Interviewer: A histidine sits among leucines and serines on a helix of our target, a DJ-1/PfpI domain-containing protein from an Opitutae bacterium.

The target's sequence is: MQKSAIVLLATGFEEIEATCPIDLLRRADVSTTIASCEEGLLVAGRSGIKIEADRHLDQDLDKNHDMLVIPGGPAVFKLRNNLRILSLIHSFDENEKPIGAICAAPLLLLDSKVLRTRKHTAHGSVSDELPNLDTTQRVVQDENLTTSRGAGTAIEFGLGLIEVLHGKEKAKEIGHSIHAGTLPIREKRQ

The starting 66-residue minibinder is: MTLKEMFEQLIKEMKNPEVKEKLKQLLKEFEESGVPEEDADEFFIALLEFVYEIEKDKARRKKAAQ

Computed backbone of the complex, before any changes:
Amino acid sequence: MQKSAIVLLATGFEEIEATCPIDLLRRADVSTTIASCEEGLLVAGRSGIKIEADRHLDQDLDKNHDMLVIPGGPAVFKLRNNLRILSLIHSFDENEKPIGAICAAPLLLLDSKVLRTRKHTAHGSVSDELPNLDTTQRVVQDENLTTSRGAGTAIEFGLGLIEVLHGKEKAKEIGHSIHAGTLPIREKRQ
Amino acid sequence: MTLKEMFEQLIKEMKNPEVKEKLKQLLKEFEESGVPEEDADEFFIALLEFVYEIEKDKARRKKAAQ
């Protein structure tokens, strides 16, 4: 049966962090729904790129997605007081379903009380509220939680989500097909 | 927004009298417990569980009305 994921978009989302997991999950044959947390389907990112979501979140709450994905960006801070979002995160964790959160989005794992003592990373700017975040890894997986640092790790984040749903070999296959992380940017001068 | 304010807002907006009464009972238990808000995770989690079920039911009714 085809795996499914729901990716949340709210005004101020980080475009790289949203589009990388969407693109990569769809390459892996994951049915990936873009859900708007706003009244409208057209959601503006932090840099002004507008994405038309597939559905409003409210219309999708009765569906059984296998995975929840939360991009970062300034949007996260507005979501921290949104009981619908916090309750959704809690429900995924209570059912032991995969949750991906990147950049500032791991703050929502803290707010919904699902982070607990699990290993995680996040954007360096939120370290005051997440003092135990791991600064040495680009993607951290602990139980059903997958976390990552920010836009610069968004490809690895998406590949990590594929690994959770479809295993290491599928993630490697897709990573090679997009030339992820296999070549240096340039050689240092001698 | 405090945990008490979150409960009060949901109770005010709740149309289902059975669910409204359950929310009132949970808020009363929280207040009588004397537990400060920073230690009230059990009550906050229970609130989140109510919100999730409420939002799922709304989605089902909206879809059925199409």

How do they meet?

Designer: The binder's third helix lies against that histidine, H90, and its neighbours, and reaches target loops at L61, D62 and K113. Every structure here is predicted, and every binding outcome is inferred from those structures, never measured.

Interviewer: Is it correct that the first trial, V19L with E49R, outperforms the start?

Designer: Correct, it is predicted to. On helix 3, binder E49 sits near the like-charged target E94, whereas arginine forms a salt bridge with it. That probably helps, though the swap isn't isolated. Position 19, on helix 2, has no lasting target contact either way. Both swaps enter the template, our best design so far and the basis for each new trial.

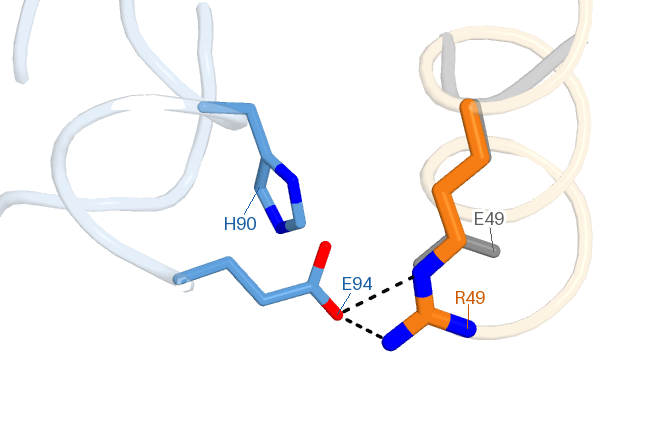
E49R beside target H90 and E94, with the old side chain gray, the new one orange and target residues blue. The close-ups each come from a single predicted structure, whose polar contacts are dashed; the discussion ignores those that don't recur across predictions.

Interviewer: How would binding shift with F50I?

Designer: It would probably strengthen. Neither residue at this helix 3 position steadily touches the target, so contacts don't explain the predicted gain. The template takes I50.

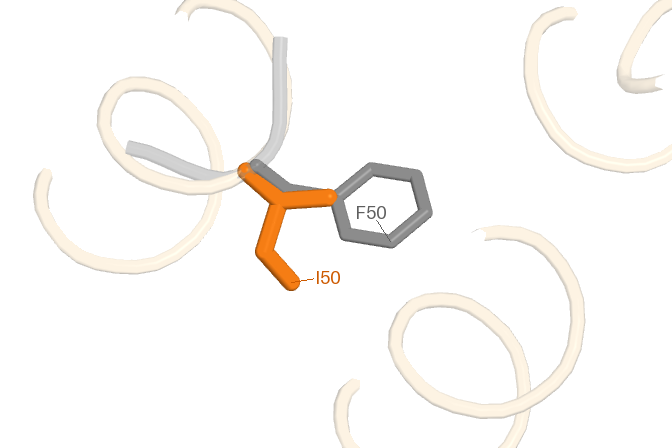
F50I, with no target residue near enough to draw.

Interviewer: Does V51H leave binding better or worse?

Designer: Worse, in the prediction. Valine on helix 3 rests against target L83 and S87; histidine keeps L83 but trades S87 for R84. A small nonpolar side chain seems to fit better, and V51 stays.

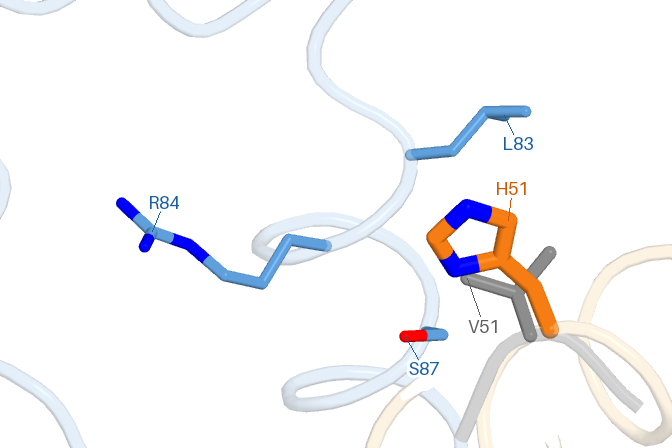
V51H with target L83, R84 and S87.

Interviewer: Do L10Y, I45R, L48I and Y52W make the binder stickier?

Designer: No, it is predicted to be far less sticky. In the template, L10 grazes target L83, while I45, L48 and Y52 cover the patch around target S87 and H90. The variant can't be placed reliably, so its contacts are unknown and no single swap takes the blame. None is kept.

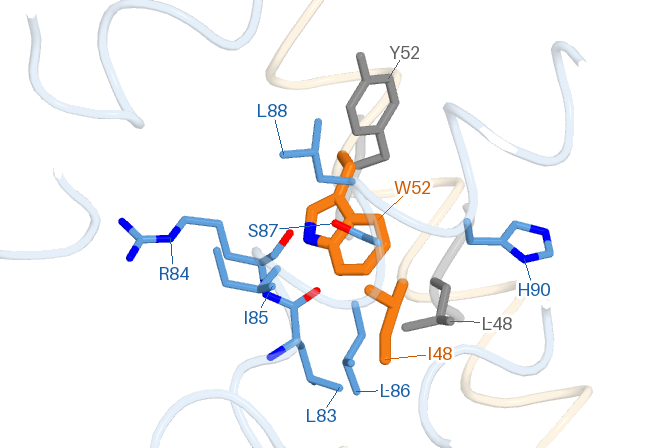
Y52W and L48I laid onto the template's pose, with target L83 through L88 and H90.

Interviewer: Is the variant with D41W and Y52H a stronger binder?

Designer: No, it is modelled as far weaker. Tryptophan loses D41's salt bridge to target K113 and hardly meets that lysine. Histidine hydrogen-bonds to target S91 but gives up Y52's packing against target S87 and L88. Either helix 3 swap could contribute, and both are dropped.

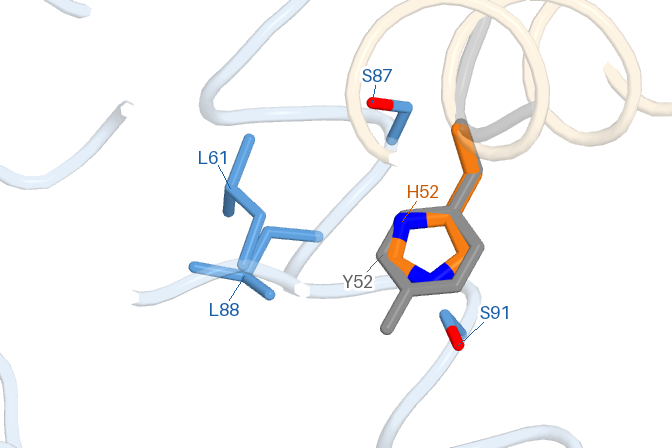
Y52H with target L61, S87, L88 and S91.

Interviewer: I'm curious whether M6K, Y52F, A59L and K63R hold the target more firmly.

Designer: No, far less firmly by prediction, with no dependable bound arrangement. M6K puts a charge where helix 1 meets the nonpolar target L83, and Y52F strips the hydroxyl from a ring lying against target serines. Both are plausible costs, but can't be separated from the other swaps. The template stands.

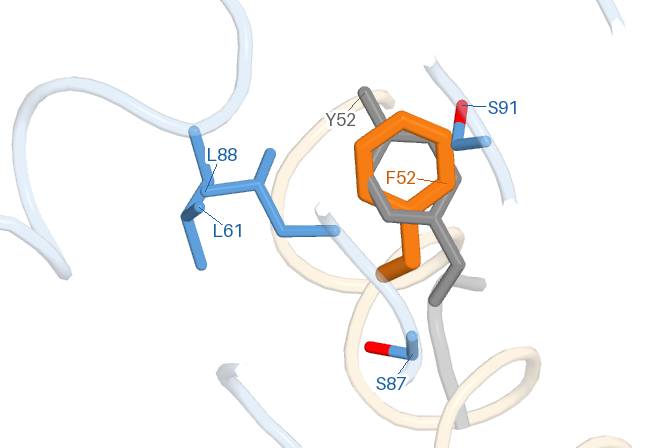
Y52F laid onto the template's pose, with target L61, S87, L88 and S91.

Interviewer: Is it fair to say R49M outperforms the template?

Designer: No, it is predicted to underperform. Methionine can't form the salt bridge with target E94 and only brushes that residue and H90. Binder L48 also loses its contact with H90. This suggests the positive charge is useful beyond removing a repulsion, so R49 stays.

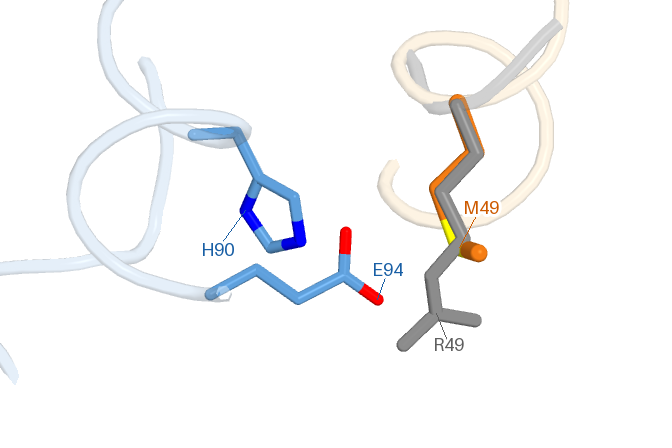
R49M with target H90 and E94.

Interviewer: How would binding shift with M14T, K20R, F30Y and K56M?

Designer: It is expected to strengthen. On helix 3, K56 only skims target L61, whereas methionine settles against L61 and D62, and its nonpolar chain plausibly suits the leucine. Binder L10 also gains packing against target L83. The other swaps, in a loop and helix 2, make no steady target contact but may still contribute. All four join the template.

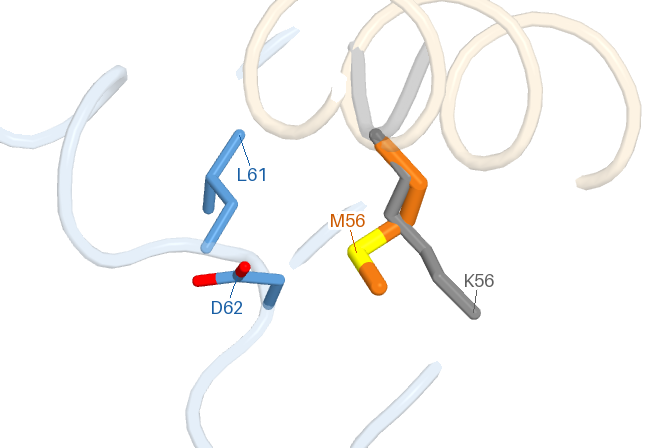
K56M with target L61 and D62.

Interviewer: Tell me whether D41E binds better or worse.

Designer: Neither; predicted binding looks about equal. The longer glutamate still lies against target K113 but loses the salt bridge, which suggests that bridge is dispensable. The template keeps D41.

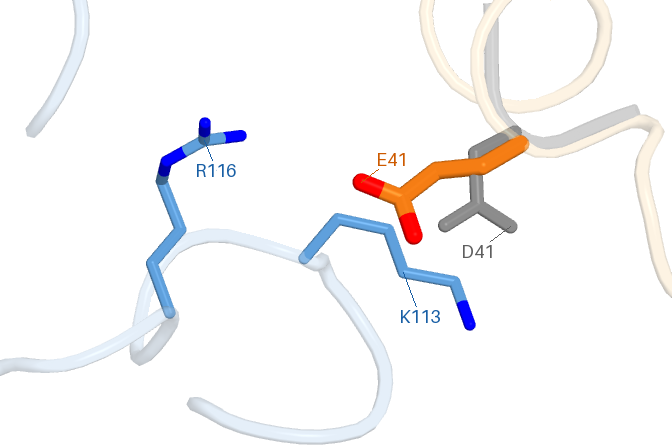
D41E with target K113 and R116.

Interviewer: Do D41H, V51F, A59I and K62Q make it stickier?

Designer: No, much less sticky in the model. H41 and Q62 lose the salt bridges to target K113 and D58. F51, like histidine earlier, trades target S87 for R84, hinting that rings fit poorly there. Binder M6, L48 and R49 also lose packing. I59 now rests on target D62 and binder E55 pairs with target R84, apparently without compensating. Nothing carries forward.

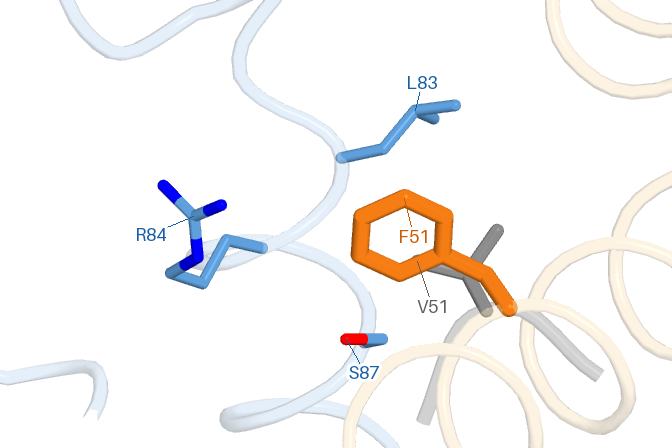
V51F with target L83, R84 and S87.

Interviewer: Is the K63A variant a stronger binder?

Designer: No, it is predicted to bind about as well. Binder K63, near the end of helix 3, loses its salt bridge to target D62, and binder E55 comes off target L61. Perhaps water competes for such a peripheral charge pair, leaving it little value. The template is unchanged.

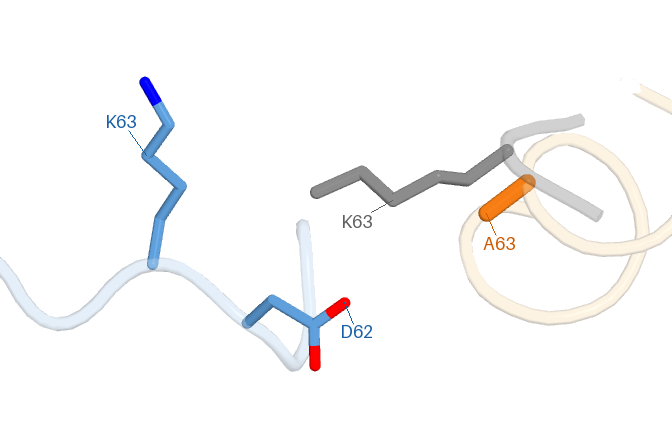
Binder K63A with the target's D62 and K63.

Interviewer: Would M6T, L10M, L48T and A59M leave the target bound more firmly?

Designer: No, far less firmly, as computed. Binder L48 touches target L86, S87, H90 and S112, but the smaller, polar threonine reaches only S87. T6 scarcely meets target L83, though M10 keeps that contact. M59 spreads over target D58, Q59, L61 and D62, which seemingly can't offset the lost packing. All four are set aside.

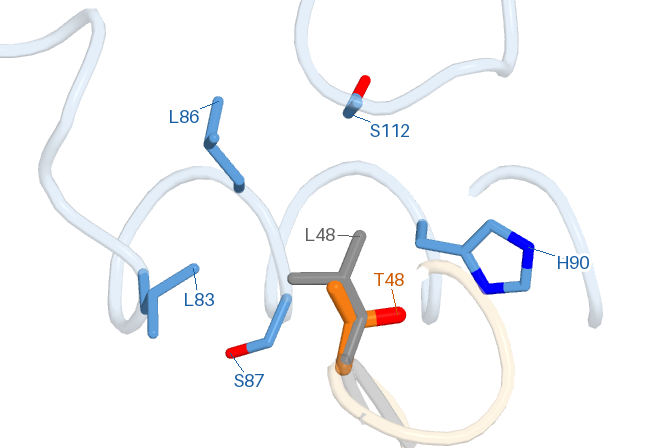
L48T with target L83, L86, S87, H90 and S112.

Interviewer: Do L10R, F44Q, Y52E and E55Y together outperform the template?

Designer: No, they underperform in the prediction, and the binder shifts. R10 and Q44 give up packing against target L83, although Q44 hydrogen-bonds to the backbone of target D111. E52 leaves target S87, L88 and S91 for Q59, which Y55 also touches, and binder M56 leaves target L61 and D62. The new polar contacts seem a poor exchange for nonpolar ones, so the template stays.

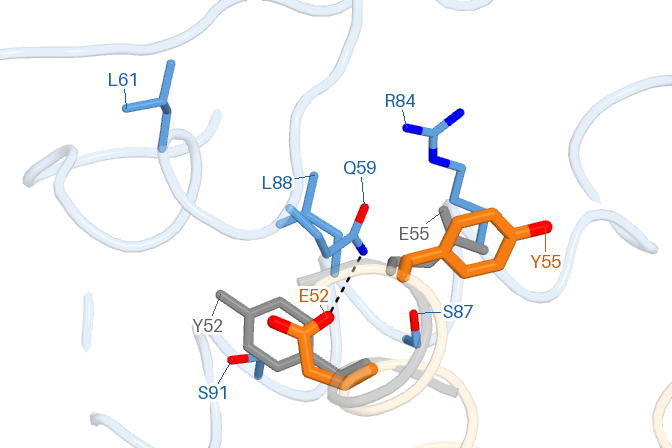
Y52E and E55Y with target Q59, L61, R84, S87, L88 and S91.

Interviewer: How would binding shift if the binder took on L48A?

Designer: It would likely weaken greatly, and the prediction gives no trustworthy placement. Alanine is presumably too short to fill leucine's space among target L86, S87, H90 and S112. Here the loss traces to one position, and L48 stays.

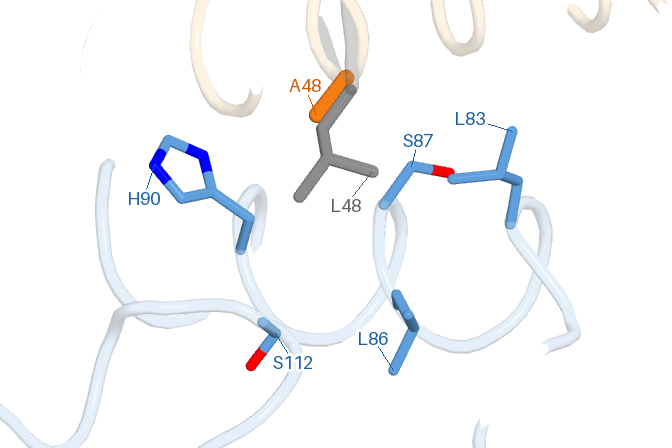
L48A with target L83, L86, S87, H90 and S112.

Interviewer: Is binding better or worse with I45L?

Designer: Worse, as modelled. Both side chains touch target H90 and K113, but with leucine, neighbouring binder F44 loses target L83. Isoleucine's branching may seat this part of helix 3 better, so I45 remains.

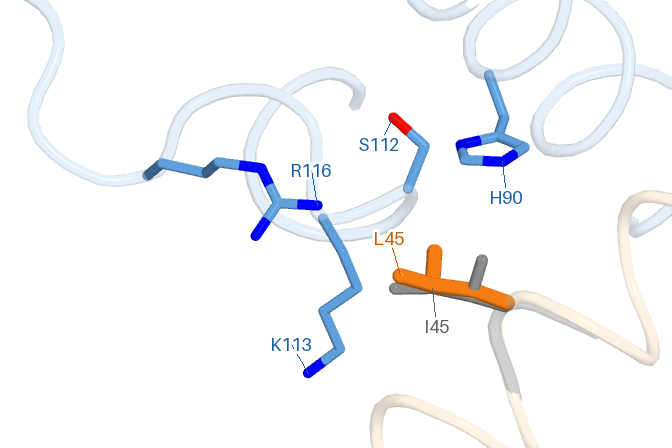
I45L with target H90, S112, K113 and R116.

Interviewer: Which design is best overall?

Designer: The template carrying M14T, V19L, K20R, F30Y, E49R, F50I and K56M. It is predicted to bind far better than the start, with a confidently modelled interface.

Its sequence is: MTLKEMFEQLIKETKNPELREKLKQLLKEYEESGVPEEDADEFFIALLRIVYEIEMDKARRKKAAQ

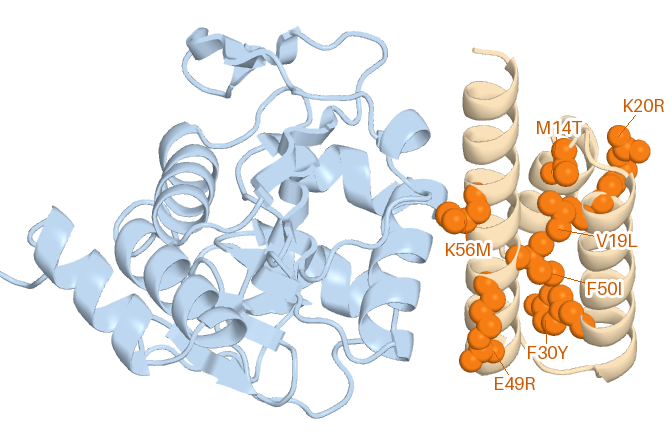
The final complex, with the target pale blue, the binder pale orange and side chains that differ from the start as orange spheres.

Interviewer: What does this target want from a binder?

Designer: The predictions favor a closely fitted nonpolar face on helix 3: leucine at 48 among target L86, S87, H90 and S112, isoleucine at 45 against H90 and K113, and compact valine at 51 against L83 and S87. Binder M6, L10 and F44 also cover target L83, Y52 lies along target S87, L88 and S91, and M56 meets target L61, though evidence for these comes only from grouped swaps. Isoleucine is favored over phenylalanine at 50 without a direct contact.

Among charges, they favor arginine at 49 opposite target E94, while the salt bridges from binder 41 and 63 look expendable. They argue against shrinking 48, changing the branching at 45 or putting a ring at 51, and, less certainly, against replacing Y52 or setting polar side chains against target L83.